A helix-borne tryptophan sits among threonines, acidic side chains and nearby prolines on the surface of a PqqD family protein from Actinomycetes. That protein is the target, and the binder is an antibody Fv. Nothing here has been made or assayed: structures and binding effects alike are computed predictions.

Target: MTIEQAPVRTVYALEPDVRIRPLPEWAGALVYTPHSPDLHYLNTTAWTVLELCPGRTRDELAEAFVEFVGDTGVEPEQARELLADTVATLRKQHIIAETG

Starting design: VH: DVKLVESGGGLVKLGGSLKLSCAASGFTFSRSVMSWVRQTPEKRLELVAVISKASGWTYYPDTVKGRFTISRDNAQNTLYLQMSSLKSEDTALYYCARASIRSLYAMDYWGQGTTLTVSS VL: DVVMTQTPLSLPVSLGDQASISCRSSQSLLTDDGFTFLHWYLQKPGQSPKLLIYKVSNRASGVPDRFSGSGSGTDFTLKISRVEAEDLGVYFCSQSMGGKVTFGGGTKLEIK

The two are predicted to dock like this:
Amino acid sequence: MTIEQAPVRTVYALEPDVRIRPLPEWAGALVYTPHSPDLHYLNTTAWTVLELCPGRTRDELAEAFVEFVGDTGVEPEQARELLADTVATLRKQHIIAETG
Amino acid sequence: DVKLVESGGGLVKLGGSLKLSCAASGFTFSRSVMSWVRQTPEKRLELVAVISKASGWTYYPDTVKGRFTISRDNAQNTLYLQMSSLKSEDTALYYCARASIRSLYAMDYWGQGTTLTVSS
Amino acid sequence: DVVMTQTPLSLPVSLGDQASISCRSSQSLLTDDGFTFLHWYLQKPGQSPKLLIYKVSNRASGVPDRFSGSGSGTDFTLKISRVEAEDLGVYFCSQSMGGKVTFGGGTKLEIK
Repeated sequence: MTIEQAPVRTVYALEPDVRIRPLPEWAGALVYTPHSPDLHYLNTTAWTVLELCPGRTRDELAEAFVEFVGDTGVEPEQARELLADTVATLRKQHIIAETG
Repeated sequence: DVKLVESGGGLVKLGGSLKLSCAASGFTFSRSVMSWVRQTPEKRLELVAVISKASGWTYYPDTVKGRFTISRDNAQNTLYLQMSSLKSEDTALYYCARASIRSLYAMDYWGQGTTLTVSS
Repeated sequence: DVVMTQTPLSLPVSLGDQASISCRSSQSLLTDDGFTFLHWYLQKPGQSPKLLIYKVSNRASGVPDRFSGSGSGTDFTLKISRVEAEDLGVYFCSQSMGGKVTFGGGTKLEIK
């Protein structure tokens, strides 16, 4: 069996059957995770990260998020720290995963 | 170049139904948030519906909830608006618009619009 | 719903003037995590609206630097430092919190 080496492309994806409902009064979203059953509130930061995640690698997500918060004057290193914390929380909540 | 072309507008009786289409090109349609916005005869702008592909969510204001359905066909790069139980207040120019996550859903490109007239 | 109120409704100017348009929201557009959901659009005569400024002060691609946006909370201002003929049309402010977009009633910028 010949194994062809290909570039590893690990991307974020939503966990299966996650449901999202926008909450305009709080500028965020309510997220239901049916397979670890729980209901999560996401503020603007977390909801934006969730919307940027699907199909992006860690570096692609970081680039998109740095642009997003850079419009408000946040420096790239602060953005990366905020992103890392946000992604860790979303993974712990079973909202997103890496696939590849 | 980004291009959004609406079609399907026309004259419809009160209580009737009509489906609008929006053909999209020049961007990755499947990764974009899409919306319908209408402009009334008084020139006021009103959101009609929003659909996000990545998160699988939609949004409707109360004025159209239950009567209008936004949908998309990512294979054909087409956005739809199914309208039913039409009222005279629905008479408007209907725009297809792309919204951007980076800009917190500002609508960064708009089509030329298609007109719906609801007659008594 | 968040109500967006623009003043003035009509703004007659001479070419080269500075112009200033006010927009007020019925509730704060600033979130606890520091984002402001305020945008501006220009609709030139006979055209569709086009994005001008997003997130209070960020110019959209191709928008000249004579356009600037400012404000916070509930009070926002669009300024044009030197009005040109291509700037004429109707300006709309808009908010987009939670995807529930609402628009101001518009301000018509026109030659006096």

HC and LC mark the binder's heavy and light chains, and residues with neither label belong to the target. Numbering runs sequentially along each chain. Each mutant is built on the running best, initially the starting design.

## Mutant 1

In the LC D33->Q + LC Y54->H mutant, predicted recognition of the target is poorer than in the running best. LC D33, in CDR-L1, sits where a target helix begins, hydrogen bonding to N43, T45 and the backbone of T44 and T45. Glutamine keeps much of this but loses the bond to N43 and the packing against T44. Framework residue LC Y54 rests against D71, which histidine only grazes, and the salt bridge from HC R102 to D71 also goes. Either swap could be responsible.

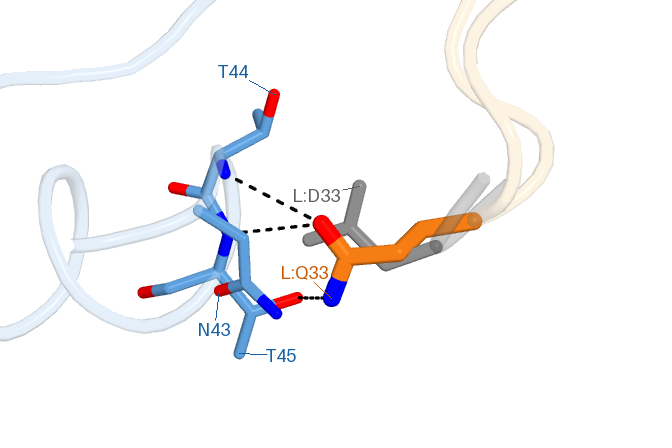
LC D33->Q near N43, T44 and T45, with the old side chain gray, the new one orange and target residues blue. Only one of the repeated predictions is pictured each time, with dashes for its possible hydrogen bonds; the description keeps to bonds found in a majority of the models.

## Mutant 2

Our calculations indicate that HC R102->K + LC G98->S disfavors complex formation relative to the running best. HC R102, in CDR-H3, forms salt bridges with both E67 and D71, whereas the shorter lysine holds only E67. In CDR-L3, serine replaces a barely engaged glycine, bonding to the backbone of L23 and G28 and lying against P24. Meanwhile LC Y54 and LC K55 stop packing against D71. The looser hold on D71 may outweigh the serine's gains, though the swaps are not separated.

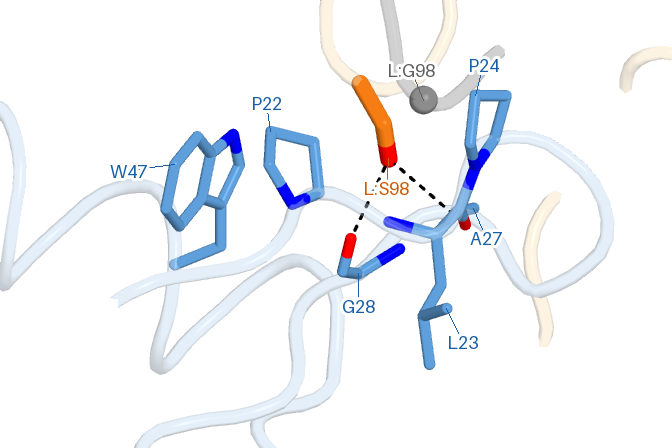
LC G98->S beside P22, L23, P24, A27, G28 and W47.

## Mutant 3

Carrying HC K53->R + LC K100->R, the binder forms a modelled interaction stronger than that of the running best. HC K53, in CDR-H2, has no lasting contact. Arginine lies against P54 and hydrogen bonds to the backbone of E51, L52 and P54, despite the like charge of R56 nearby. A guanidinium group suits the free carbonyls at a helix's end. HC R31 also gains a salt bridge to E60, while position LC 100, in CDR-L3, meets P24 as before. The contacts point to HC R53, but both swaps enter the running best together.

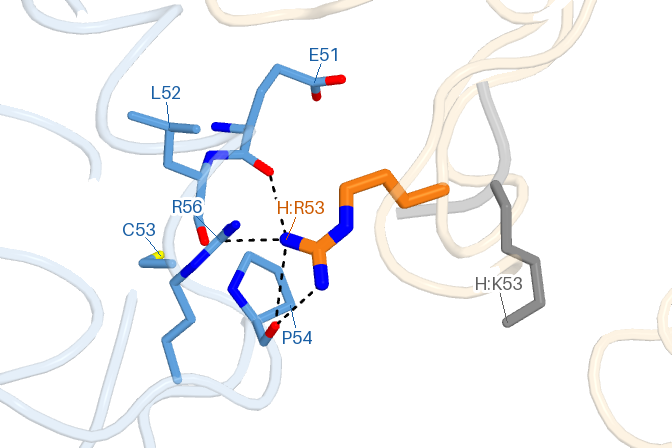
HC K53->R beside E51, L52, C53, P54 and R56.

## Mutant 4

Predicted binding strength for the HC R31->W + HC I101->L mutant seems far lower than for the running best. In CDR-H1, tryptophan keeps the arginine's contact with R56 and removes the like-charge pairing with R9 and R56, but gives up the E60 salt bridge. In CDR-H3, leucine lies against E51 and L52 just as isoleucine does. Farther off, LC F35 leaves T72 and LC Y54 stops packing against D71. Added bulk or altered branching might shift the fit, but the contacts do not clearly explain so large a drop.

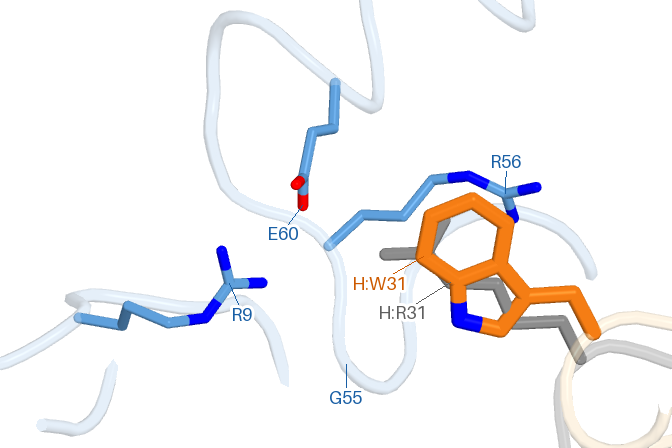
HC R31->W near R9, G55, R56 and E60.

## Mutant 5

In the HC Y105->V + LC D33->N mutant, computed recognition of the target is far poorer than in the running best. The complex cannot be placed with confidence, so the new contacts are unknown. HC Y105, in CDR-H3, only brushes W47 and E51 beforehand, whereas LC D33 is closely bonded to the start of the helix. Asparagine keeps the aspartate's shape without its charge, making it a plausible culprit, although losing the tyrosine ring could also matter.

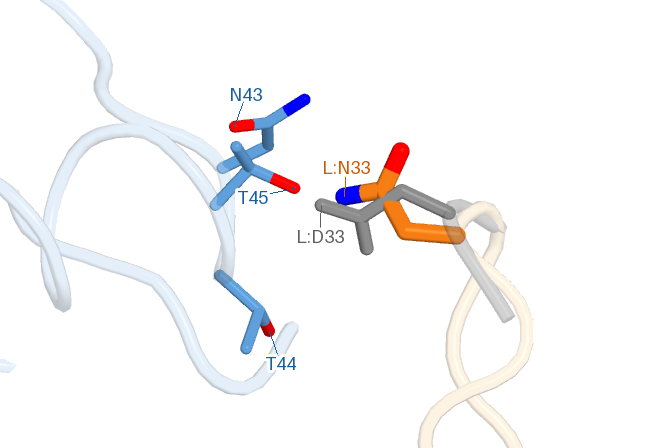
LC D33->N, laid onto the earlier design's pose, near N43, T44 and T45.

## Mutant 6

Our calculations indicate that LC G98->F + LC R100->Y strongly disfavors complex formation relative to the running best. Phenylalanine fills space in CDR-L3 against A27, G28, T44 and W47, and tyrosine takes over the contact with P24. Across the interface, however, HC R31 loses R56 and E60, and HC R53 loses its bond to the L52 backbone. The added rings may wedge the Fv out of position, or the loop may need glycine's flexibility.

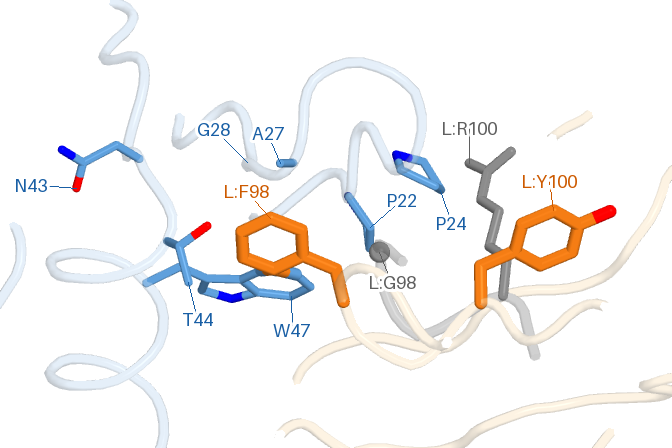
LC G98->F + LC R100->Y among P22, P24, A27, G28, N43, T44 and W47.

## Mutant 7

Carrying HC R53->M + HC I101->M + LC Y54->K, the binder forms an interaction predicted to be far weaker than that of the running best. Methionine at HC 53 cannot donate the arginine's hydrogen bonds and makes no lasting contact. HC M101 keeps E51 but trades L52 for W47 and T48. LC K54, despite its complementary charge, hardly reaches D71, to which the tyrosine hydrogen bonds. HC R102 also loses its bridge to D71. With the polar contacts at both sites eroded, no single swap can be blamed.

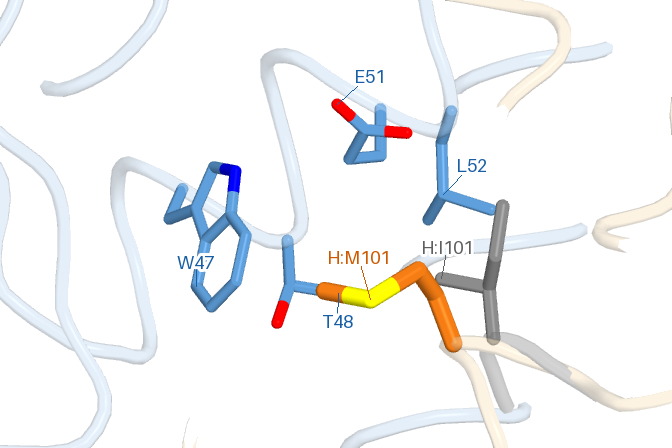
HC I101->M beside W47, T48, E51 and L52.

## Mutant 8

Computed binding strength for the LC R100->L mutant seems about level with the running best. Leucine lies against P24 as arginine does. LC F35 gains contact with T45 and V69, while HC R53 loses its bond to L52. This position apparently needs no positive charge, since a hydrocarbon surface serves the proline ring about as well. The running best keeps arginine.

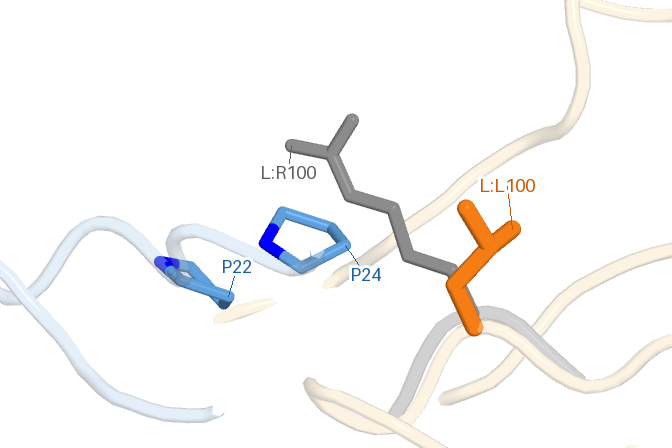
LC R100->L beside P22 and P24.

## Mutant 9

In the LC D33->N mutant, predicted recognition of the target is far poorer than in the running best. Of the aspartate's network, only a hydrogen bond to T45 survives, and LC Y54 also loses D71. This swap alone is therefore enough for a loss like that of mutant 5. The likely reason is that a helix's first turn exposes backbone NH groups and a partial positive charge, which suit a carboxylate better than a neutral amide.

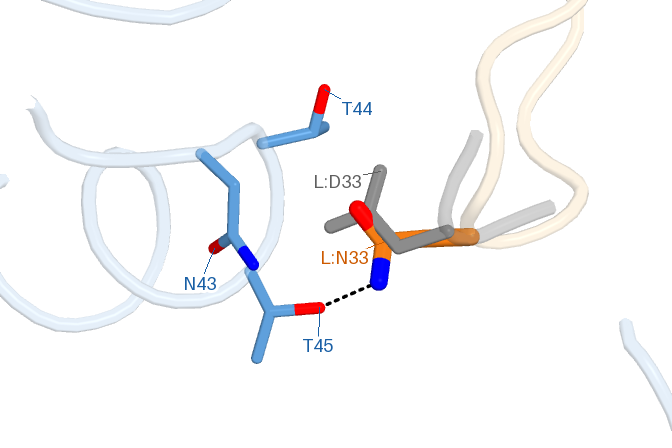
LC D33->N beside N43, T44 and T45.

## Mutant 10

Our calculations indicate that HC R53->F + HC I101->L + HC R102->Y strongly disfavors complex formation relative to the running best. HC F53 rests on E51 and P54 without the arginine's backbone bonds. HC L101 adds T48 to its neighbors. HC Y102 spreads over L52, A64, E67 and F68 but cannot form a salt bridge with D71, and LC Y54 loses its hydrogen bond there too. Broader packing seems a poor substitute for these polar contacts, though the three swaps remain entangled.

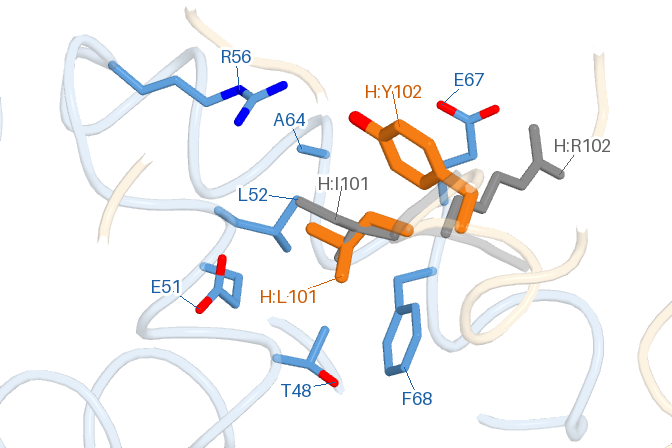
HC R102->Y + HC I101->L among T48, E51, L52, R56, A64, E67 and F68.

## Mutant 11

Carrying HC A54->L, the binder forms a computed interaction stronger than that of the running best. The CDR-H2 alanine makes no steady contact, whereas leucine reaches P54, beside HC R53. HC Y105 also settles against W47, and LC F35 against T45. The gain probably comes from covering the proline's nonpolar ring at no cost in polar contacts. HC L54 joins the running best.

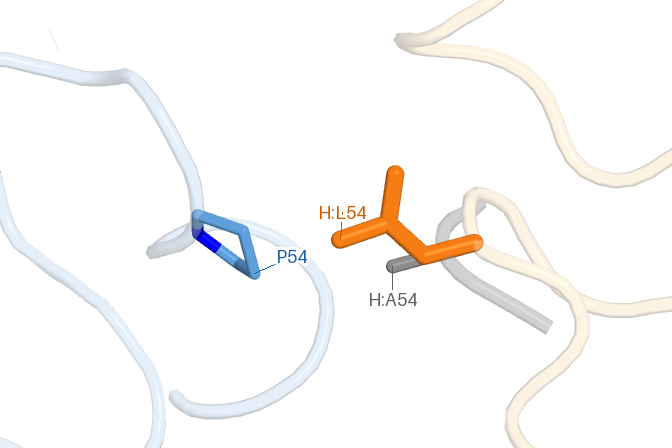
HC A54->L beside P54.

## Mutant 12

Predicted binding strength for the HC S52->A + LC G99->T mutant seems lower than for the running best. The CDR-H2 serine only skims E51, and alanine loses even that. In CDR-L3, threonine replaces a glycine that grazes W47, lying against P22 while its backbone bonds to that of L23 and P24. However, HC R53 lets go of P54. As in mutants 2 and 6, new CDR-L3 contacts accompany losses elsewhere, though here the missing serine hydroxyl could also unsettle CDR-H2.

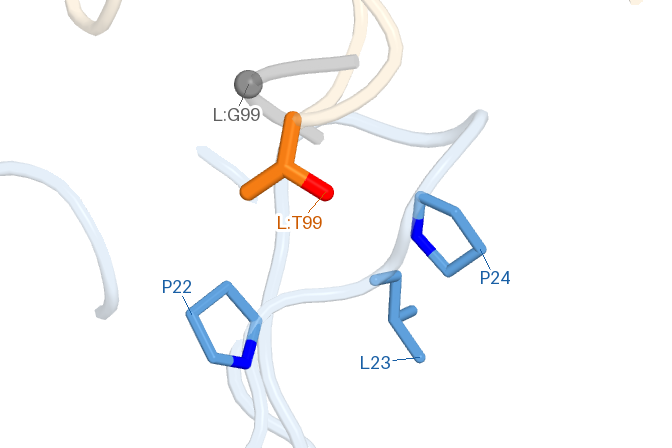
LC G99->T beside P22, L23 and P24.

## Mutant 13

In the LC D33->Q mutant, modelled recognition of the target is far poorer than in the running best. No reliable pose emerges, so the glutamine's contacts cannot be read. It is both longer than aspartate and neutral, which may spoil the fit at N43, T44 and T45. The same swap retains much of the network in mutant 1, with a milder loss, so the extent of the damage appears to depend on the surrounding sequence.

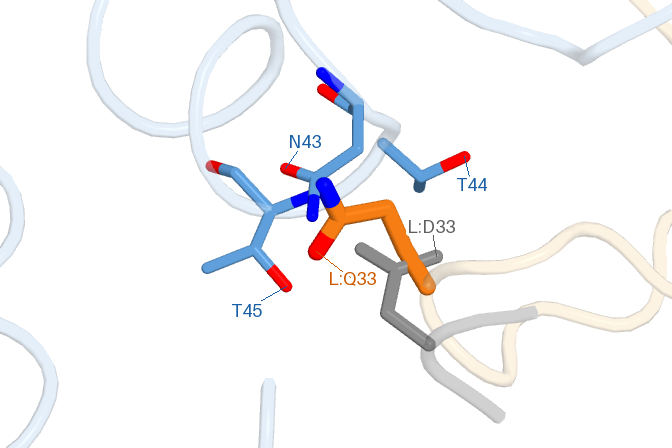
LC D33->Q, laid onto the earlier design's pose, near N43, T44 and T45.

## Mutant 14

Our calculations indicate that HC R31->N + HC V33->G + HC G56->S favors complex formation relative to the running best. HC N31 gives up the E60 salt bridge and barely reaches R56, but ends the like-charge pairing with R9 and R56. That bridge is evidently dispensable here, so its loss is a doubtful explanation for mutant 4. HC G33, also in CDR-H1, drops a faint contact with E51, while HC S56 in CDR-H2 grazes L14 and I20.

The clearer gains are in CDR-H3: HC Y105 now lies against E51 and hydrogen bonds to it, and HC L104 moves from F68 to W47. Removing the valine may make room for this, but no swap is isolated. All three are carried forward.

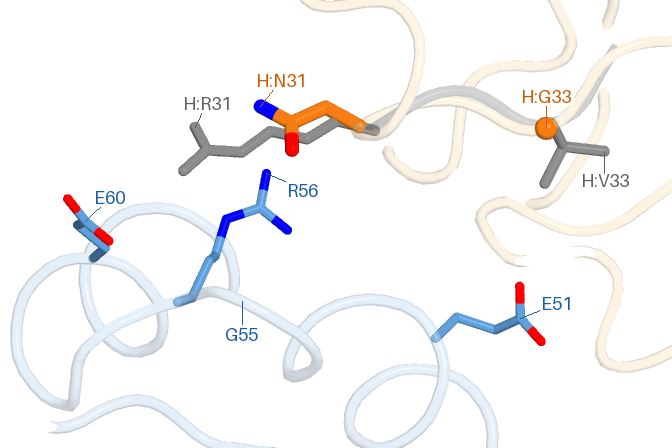
HC R31->N + HC V33->G near E51, G55, R56 and E60.

## Mutant 15

Carrying HC R102->G + LC T31->I + LC D33->P, the binder forms an interaction expected to be far weaker than that of the running best. The placement is too uncertain to give contacts. Glycine removes the side chain bridging E67 and D71, proline removes the carboxylate at the helix start, and isoleucine enlarges a CDR-L1 residue lying against T44. The earlier single swaps suggest that losing LC D33 could suffice.

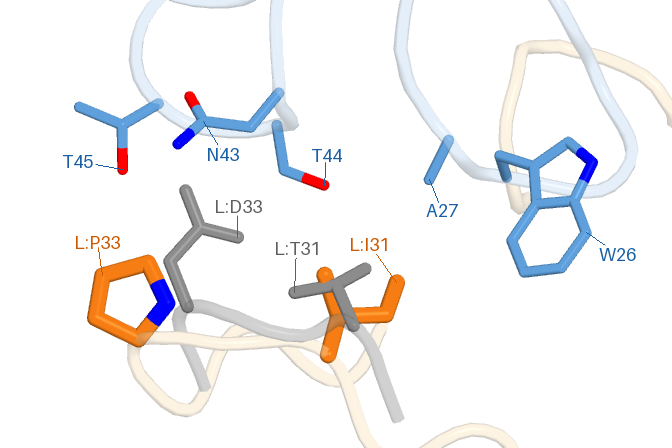
LC D33->P + LC T31->I near W26, A27, N43, T44 and T45.

## What the target wants

The overall best is mutant 14, which has a confidently modelled interface and is predicted to bind far better than the start. It carries HC R31->N + HC V33->G + HC K53->R + HC A54->L + HC G56->S + LC K100->R.

Final design: VH: DVKLVESGGGLVKLGGSLKLSCAASGFTFSNSGMSWVRQTPEKRLELVAVISRLSSWTYYPDTVKGRFTISRDNAQNTLYLQMSSLKSEDTALYYCARASIRSLYAMDYWGQGTTLTVSS VL: DVVMTQTPLSLPVSLGDQASISCRSSQSLLTDDGFTFLHWYLQKPGQSPKLLIYKVSNRASGVPDRFSGSGSGTDFTLKISRVEAEDLGVYFCSQSMGGRVTFGGGTKLEIK

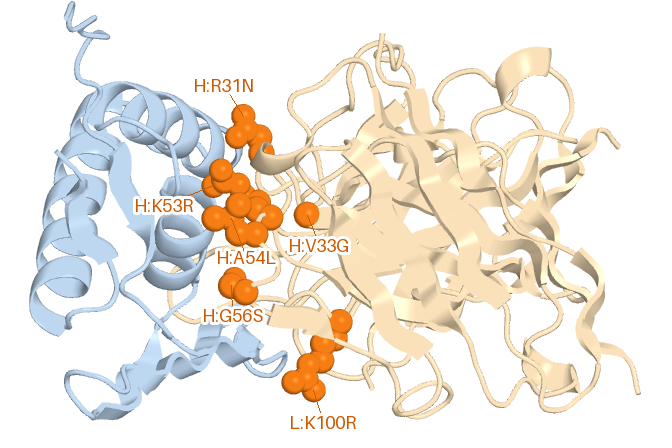
The final complex, with the target pale blue, the binder pale orange and side chains that differ from the start as orange spheres.

The predictions favor polar anchors at both ends of the helix bearing W47. The best supported is aspartate at LC 33, against N43, T44 and T45. At the other end, they favor arginine at HC 53 for the backbone carbonyls, with leucine at HC 54 covering P54. On the acidic patch of E67 and D71, the favored designs keep HC R102, supported at D71 by LC Y54 and LC K55, although none of these is tested alone.

Between the anchors lie aromatic and aliphatic side chains: HC W57, HC I101, HC L104 and HC Y105 around W47 and E51, and LC F35 and LC F37 against T44 and F68. LC 100 accepts either arginine or leucine against P24.

The predictions argue most firmly against neutral amides at LC 33. Combined swaps also caution against replacing the arginine anchors, altering HC I101, putting tryptophan at HC 31, or enlarging the glycines at LC 98 and LC 99. Extra packing is favored where it leaves the polar anchors in place.